A methionine on a loop of the target, PhnB protein from Microbacteriaceae, lay against side chains from several strands of a 68-residue minibinder. Around it were more methionines, an isoleucine and some aromatic rings, making a largely greasy surface with an arginine off to one side.

Target sequence: MSISLNPYLNFHGTASDALEFYHSVLGGEIRLMQYDSIPGMMGDPAEAEKIMHGQIDTPDRLTIMAADYPSSMADAPDAAASGHSVCVSGDDADRIRALWEGLSQGAQIREPFETAPWGDTFGMLADRFGVPWMFSLAPQAGADSPS

Starting binder: GRFRINARRRDTPDGTLWVGKAIWEPDDPDAPDEEYTLRAFRRGTRVRVSMTDEDGRTVFTHAFRAAQ

The predicted pose of the binder on its target:
């Protein structure tokens, strides 16, 4: 028996663009399935190329999923409007800094990714799709802040 | 990589069902294809889709509303 937990981000037509961007930063495998993968299911050809389901899986067990709402759900809140953040945390400094740098491209920085006097490094951004992210890096061995 | 999907439609008194295979074809020619079972069910505007791997584990399940 098993259980898993991961973000599922909803968009209004930009899920493919978002997942391609995240894949360029996270690496791993990207898998996309359009609504037209099941012919006749949706009926409206305007839905055809929208993402019914997409996901990224990385070797370090990061998973993010996304989809586009069909047009009939135009009022549903997307990932930028939800009030939730995707949180990346850990002690792998090189990996976490690379992810911050990559996700910062085109982003609005909410809190700069900076080391506190007690050694934690923390930052917040809204990415180029408006999705909020938080990054936390545990104190590194021998890492005193320079004056 | 890309999915190649071959699903058969069946109309039932409760709605329309699709069942079939979803084959993941990796870009790396040395990586093997991966086979999944894809199911969809539509009743009126309500749609549910799920995909399972060969061990029966759910890869994803999603639900949404389509236009009438």
């Amino acid at each position: 028996m098993s259980i898993s937990l991961n973000p599922y981000l909803n968009f209004h037509g930009t899920a493919s663009d978002a997942l391609e961007f995240y894949h360029s930063v996270l690496g791993g495998e990207i898998r996309l399935m359009q609504y037209d993968s099941i012919p006749g299911m949706m009926g409206d050809p305007a839905e055809a190329e929208k993402i019914m389901h997409g996901q990224i899986d990385t070797p370090d067990r990061l998973t993010i999923m996304a989809a586009d709402y069909p047009s009939s759900m135009a009022d549903a809140p997307d990932a930028a409007a939800s009030g939730h953040s995707v949180c990346v945390s850990g002690d792998d400094a090189d990996r976490i800094r690379a992810l911050w740098e990559g996700l910062s491209q085109g982003a609005q920085i909410r809190e700069p990714f900076e080391t506190a006097p007690w050694g934690d490094t923390f930052g917040m951004l809204a990415d180029r799709f408006g999705v909020p992210w938080m990054f936390s890096l545990a104190p590194q061995a021998g890492a005193d802040s320079p004056s | 990589g890309r999915f190649r999907i071959n699903a058969r439609r069946r109309d039932t008194p409760d709605g329309t069902l699709w069942v079939g295979k979803a084959i993941w074809e990796p870009d790396d020619p040395d990586a093997p294809d991966e086979e999944y079972t894809l199911r969809a069910f539509r009743r009126g505007t309500r749609v549910r889709v799920s995909m399972t791997d060969e061990d029966g584990r759910t890869v994803f399940t999603h639900a949404f509303r389509a236009a009438q």

That loop methionine was Met41, and the arginine was Arg31. All structures and outcomes here, whether gains, losses or ties, are computational predictions rather than measurements. Each variant was built from the best design so far, called the reference, and compared with it.

The first mutation, F64L on the binder's fifth strand, left the modelled interaction about as strong as before. Phe64 had rested against the target's Tyr35, Met41, Met42, Met52 and Pro70. Leucine kept Tyr35, gave up the others and reached Met73, so a smaller hydrophobic side chain seemed an adequate substitute. The starting design remained the reference.

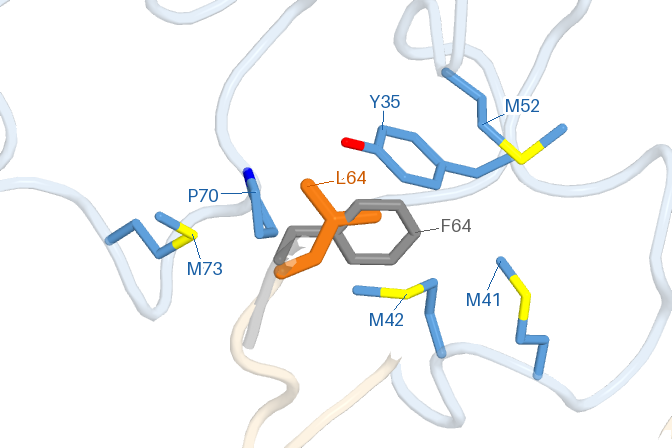
F64L, with the old side chain in gray, the new one in orange, and target residues including Tyr35, Met42 and Met73 in blue. Here and below, any dashes link polar atoms that lie close in one sampled model; the text goes by what most predictions agree on, which may be fewer bonds.

A larger ring at the same position, F64W, was computed to be neutral. Tryptophan stayed against the target's Tyr35, Met52 and Pro70 and hydrogen-bonded to Tyr35, but lost Met41 and Met42. The new bond may simply have offset the lost packing, and the mutation was not kept.

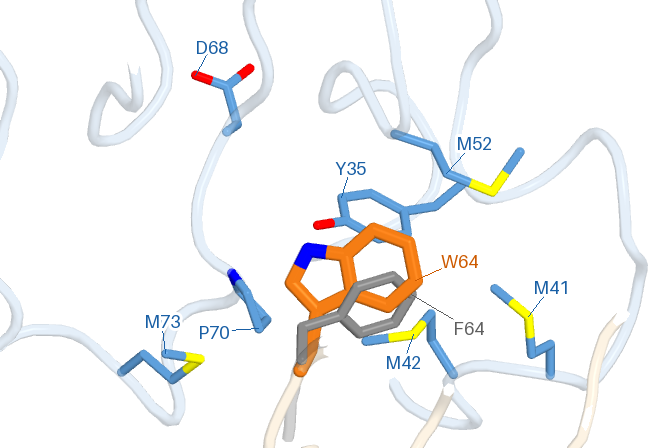
F64W among the target's Tyr35, Met41, Met42, Met52 and Pro70.

On the third strand, R42Y was predicted to impair binding. The binder's Arg42 had hydrogen-bonded to the backbone of the target's Met41 and Met42. With tyrosine, the complex could not be modelled reliably. A stiff ring with one hydroxyl probably could not replace a flexible side chain able to donate to neighboring backbone carbonyls.

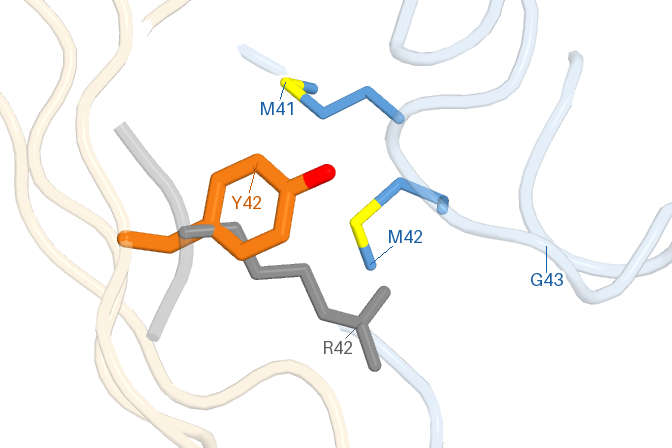
R42Y beside the target's Met41, Met42 and Gly43.

A40L, on the same strand, made little difference to predicted binding. The binder's Ala40 had only grazed the target's Ile38 and Met41, and leucine settled against both. However, the binder's Val47 and Val49 lost Met41, and its Arg42 lost the bond to Met42. Despite some new packing farther away, the added bulk seemed mostly to trade contacts, and alanine stayed.

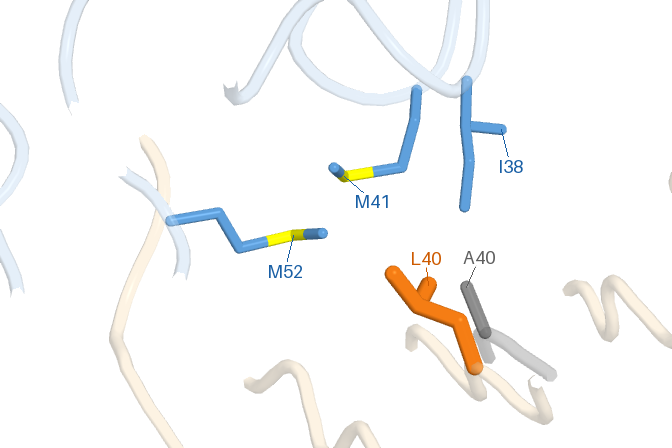
A40L with the target's Ile38, Met41 and Met52.

Putting a charge on the first strand with F3D was expected neither to help nor to hurt. The binder's Phe3 had lain against the target's Arg31 and Met33. Aspartate let go of Met33 and formed a salt bridge with Arg31, while the binder's Glu34 and Tyr36 lost their polar links to that arginine. Arg31 had apparently just changed partners, and the reference stood.

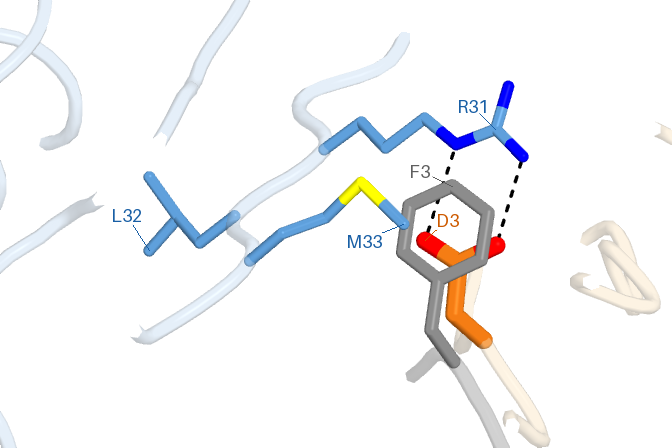
F3D next to the target's Arg31, Leu32 and Met33.

When F3L was paired with E34D on the third strand, the modelled interaction got weaker. Both mutations shrank binder side chains that had met the target's Arg31, one through packing and one through a salt bridge. No dependable arrangement of the complex emerged, and this variant alone could not show which change was responsible.

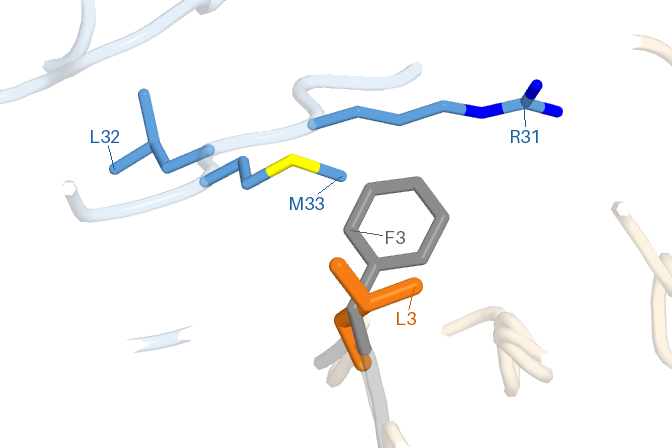
F3L, one mutation of the pair, near the target's Arg31, Leu32 and Met33.

E34D by itself had no appreciable computed effect and was not adopted. The shorter acid still formed the salt bridge with the target's Arg31. That pointed to F3L, or the combination, as the trouble in the previous variant. Since aspartate had been tolerated at binder position 3, loss of the ring was not a complete explanation.

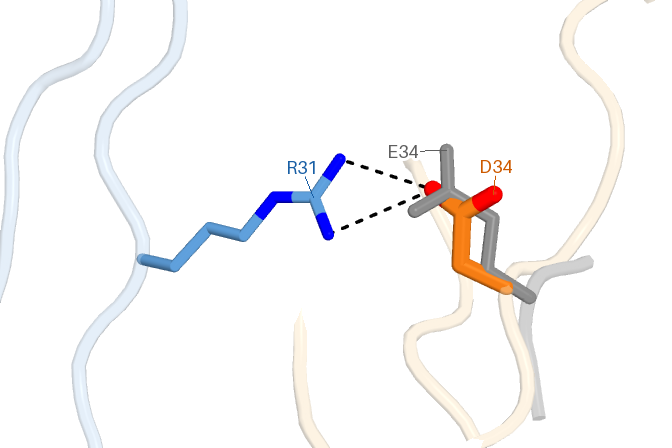
E34D and the target's Arg31.

Together, F64Q and R65L on the fifth strand were computed to be unfavorable. They replaced the binder's Phe64 in its hydrophobic patch and its Arg65, which had leaned on the target's Met73 and made a backbone hydrogen bond to Ser72. The variant's placement on the target was too uncertain to read new contacts from.

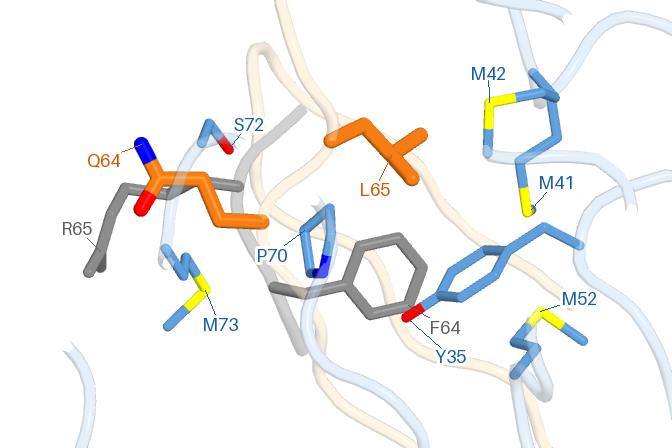
F64Q and R65L with the target's Tyr35, Met42, Pro70, Ser72 and Met73.

F64Q alone was also predicted to impair binding, again without a trustworthy model of the complex. Leucine and tryptophan had both been tolerated here, so a polar amide among the target's methionines and Tyr35 was the likely problem. It could account for the pair's result, leaving the effect of R65L unknown. Neither variant was kept.

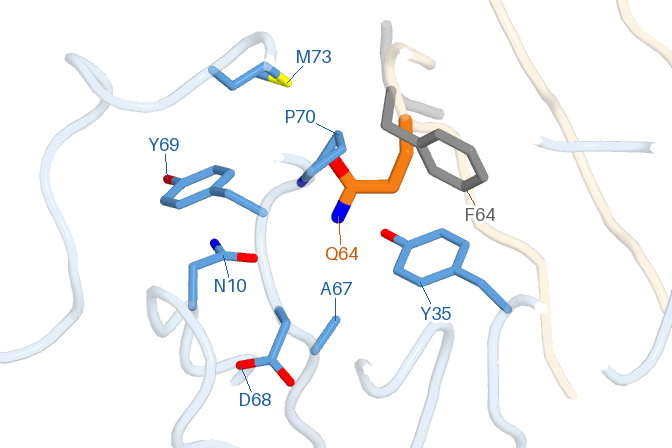
F64Q near the target's Tyr35, Tyr69, Pro70 and Met73.

With H62R, also on the fifth strand, the modelled interaction got stronger. The binder's His62 had touched only the target's Tyr8. Arginine kept that contact, added packing against Ala67, and hydrogen-bonded to Tyr35 and the backbone of Met52. Its length plausibly carried hydrogen-bond donors to partners that histidine had not reached. A little packing on the target's Met33 and Met41 was lost elsewhere, but this variant became the reference.

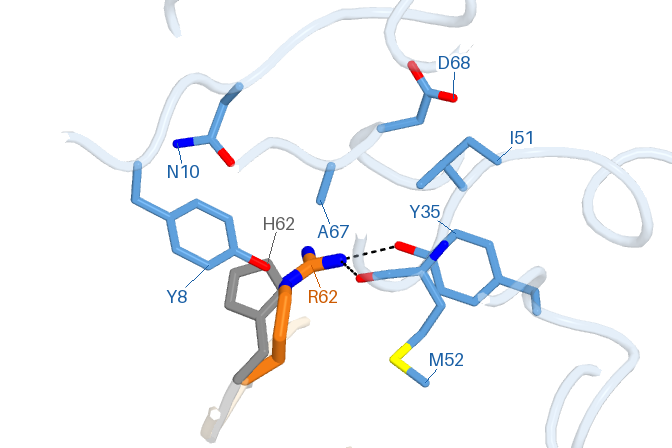
H62R among the target's Tyr8, Tyr35, Met52 and Ala67.

Two positions along the strand, F60K was expected to hurt badly. The binder's Phe60 had been lying against the target's Met52 and His53. Lysine held on to His53 and reached Gln55 but left Met52, and the binder's Leu38 slipped off the target's Met33. Replacing a broad nonpolar ring with a thin, charged chain probably left a gap and put a charge where water was scarce. Phenylalanine stayed.

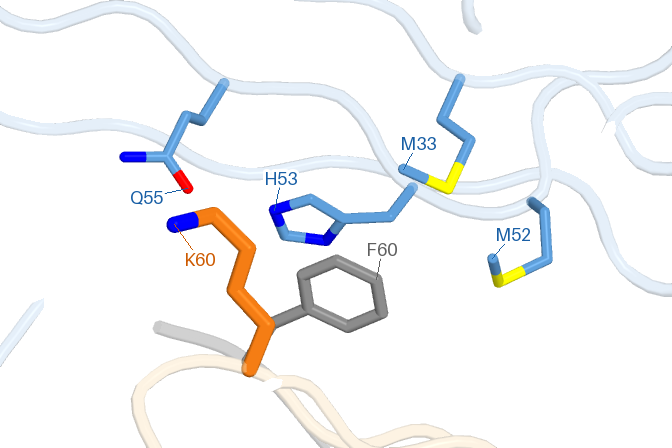
F60K with the target's Met33, Met52, His53 and Gln55.

L38D, on the third strand, was computed to be strongly unfavorable. The binder's Leu38 had sat against the target's Ile38 and Met33. The aspartate variant gave no credible complex. Burying a carboxylate among such side chains would cost it its water with no positive partner in return, a likely reason for the drop.

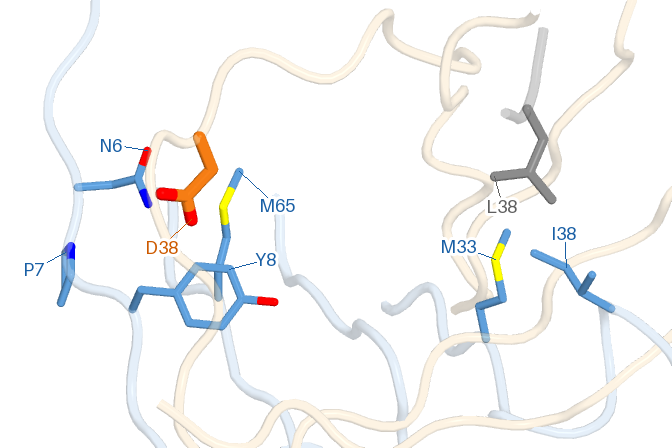
L38D laid onto the earlier design's pose, near the target's Tyr8, Met33 and Ile38.

Back on the fifth strand, R62L made the modelled interaction weaker. Leucine touched the target's Met52, but arginine's hydrogen bonds and its packing on Tyr8 and Ala67 were gone, and the binder's Phe60 lost Met52. This spot seemed to reward reach and polar bonding more than plain hydrophobicity, so Arg62 remained.

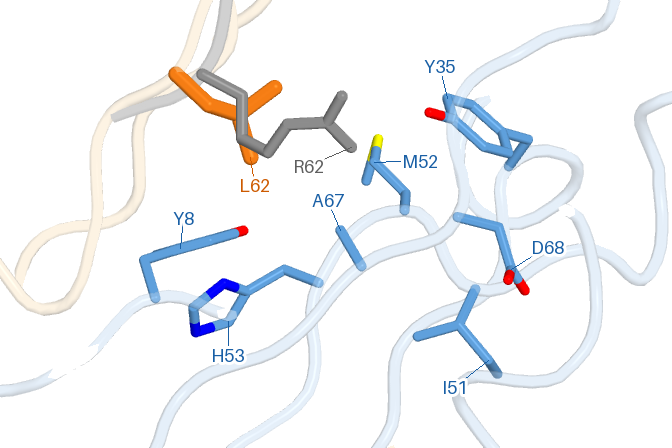
R62L beside the target's Tyr8, Tyr35, Met52 and Ala67.

L38P was predicted to impair binding severely, and it too was dropped. No reliable docking was found for it. Proline is nonpolar, but it is short and lacks the backbone NH that strands use to pair. It may have distorted the binder's sheet as well as removing leucine's contacts with the target's Met33 and Ile38.

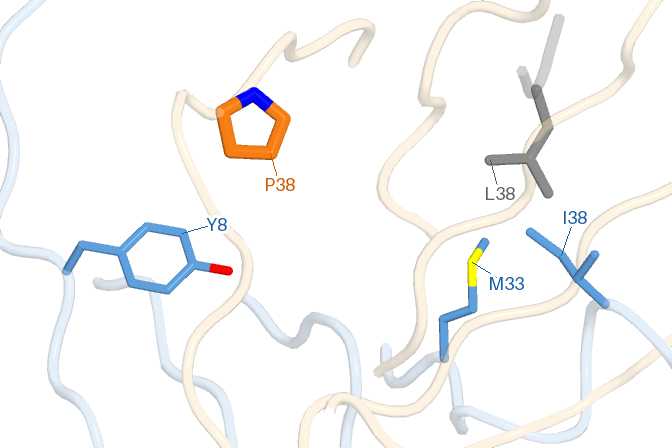
L38P placed on the earlier design's pose, with the target's Tyr8, Met33 and Ile38.

Returning to the first strand, F3W was predicted to improve binding. Tryptophan lay against the target's Arg31 and Met33, just as phenylalanine had, so the contacts did not explain the gain. A wider ring may have covered the arginine's flat, charged end and the methionine more fully. The new reference carried both Trp3 and Arg62.

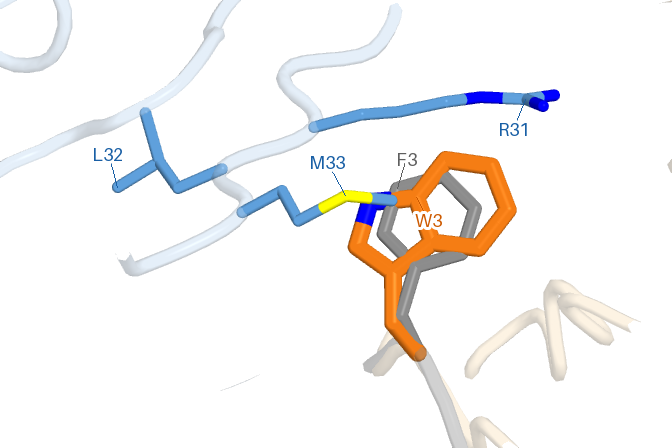
F3W against the target's Arg31, Leu32 and Met33.

On the second strand, W18F left predicted binding essentially unchanged. The binder's Trp18 had covered the target's Ile38 and Met41 and hydrogen-bonded to the backbone of Pro39. Phenylalanine could not make that bond, but it kept the packing and added Gly40. Aromatic cover seemed to matter more than the bond, and tryptophan was retained.

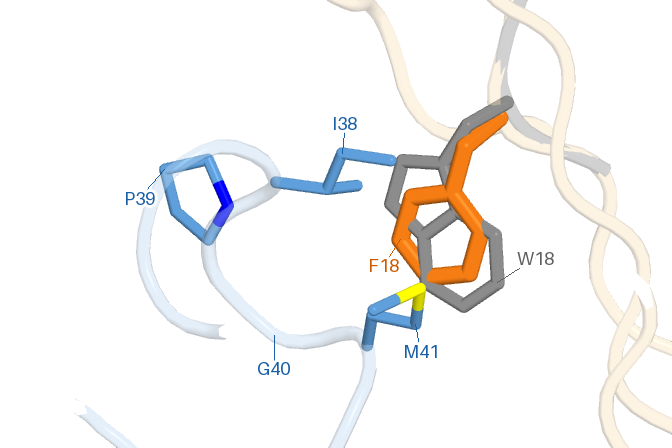
W18F by the target's Ile38, Pro39, Gly40 and Met41.

W24K, farther along that strand, was computed to be unfavorable. The binder's Trp24 had rested on the target's Glu29 and Arg31, with a hydrogen bond to Glu29. Lysine formed a salt bridge with Glu29 but brought its positive charge close to Arg31, which lost its polar links to the binder's Glu34 and Tyr36. That disruption probably outweighed the bridge and some new contacts at the binder's N-terminus. The reference did not change.

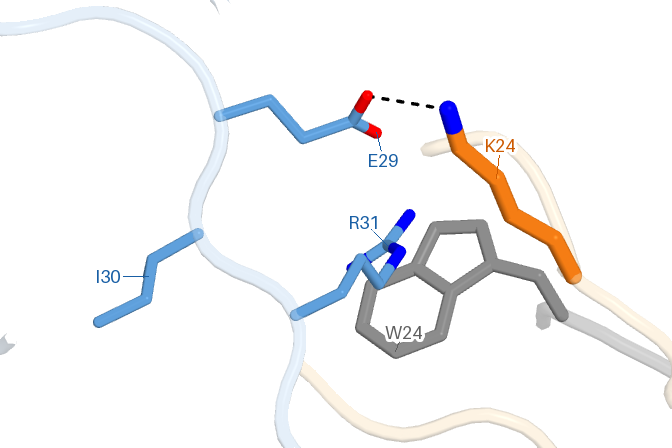
W24K with the target's Glu29, Ile30 and Arg31.

Combining I5T on the first strand with F64L on the fifth was expected to help. The binder's Ile5 had touched the target's Met33 and Ser37. Threonine left Met33 but stayed against Ser37 and hydrogen-bonded to its backbone. Leu64 kept Phe64's contacts with the target's Tyr35 and Met42 and exchanged Pro70 for Met73, while the binder's Ala40, Val47 and Met51 each picked up methionine packing. F64L had been neutral in the starting design and I5T was never tried alone, so the credit went to the pair, and both were kept.

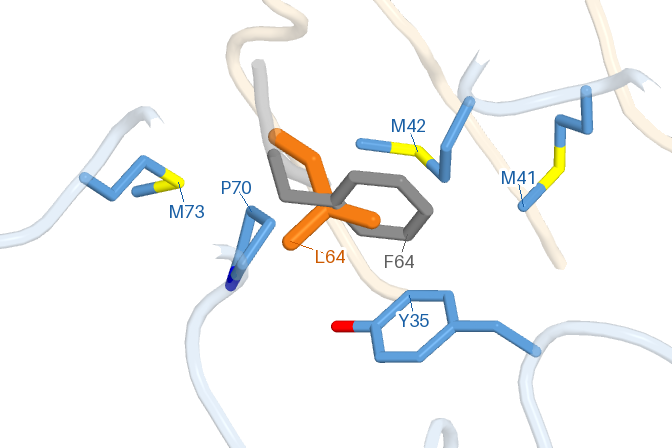
F64L, one mutation of the pair, among the target's Tyr35, Met42, Pro70 and Met73.

That variant was the best of the run. With F3W, I5T, H62R and F64L, it had a confidently modelled interface and was predicted to bind far better than the starting design.

Final binder: GRWRTNARRRDTPDGTLWVGKAIWEPDDPDAPDEEYTLRAFRRGTRVRVSMTDEDGRTVFTRALRAAQ

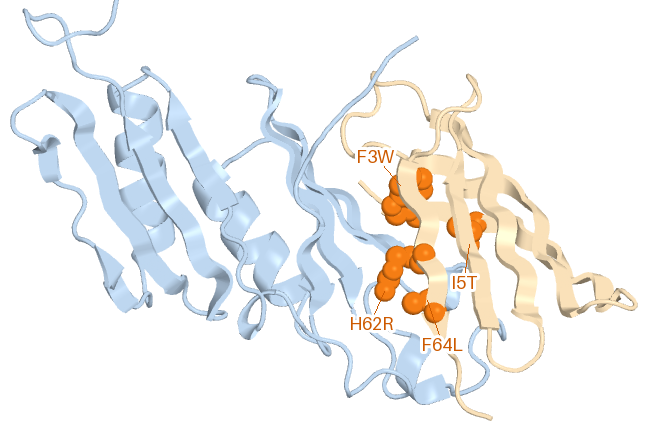
The whole final complex, with the target in pale blue, the binder in pale orange and the side chains that differ from the start as orange spheres.

On this target, the predictions favored a hydrophobic sheet laid across Met33, Ile38, Met41, Met42 and Met52, with polar groups placed where they had partners. The binder's Leu38 and Phe60 were the most sensitive positions tested. Position 64 accepted leucine, phenylalanine or tryptophan, position 18 accepted either aromatic tried, and extra bulk at position 40 brought no gain.

For polar contacts, the predictions favored arginine at binder position 62, reaching the target's Tyr35 and Met52 backbone, and at position 42, holding the backbone of the Met41 loop. Threonine at position 5, bonded to the target's Ser37, was favored in company with Leu64. The target's Arg31 was best served by tryptophans at binder positions 3 and 24, alongside Tyr36 and an acid of either length at 34.

The changes to avoid, by these predictions, were aspartate or proline at binder position 38, lysine at 60, glutamine at 64, shorter or stiffer replacements for the arginines at 42 and 62, and a positive charge at 24, beside the target's Arg31.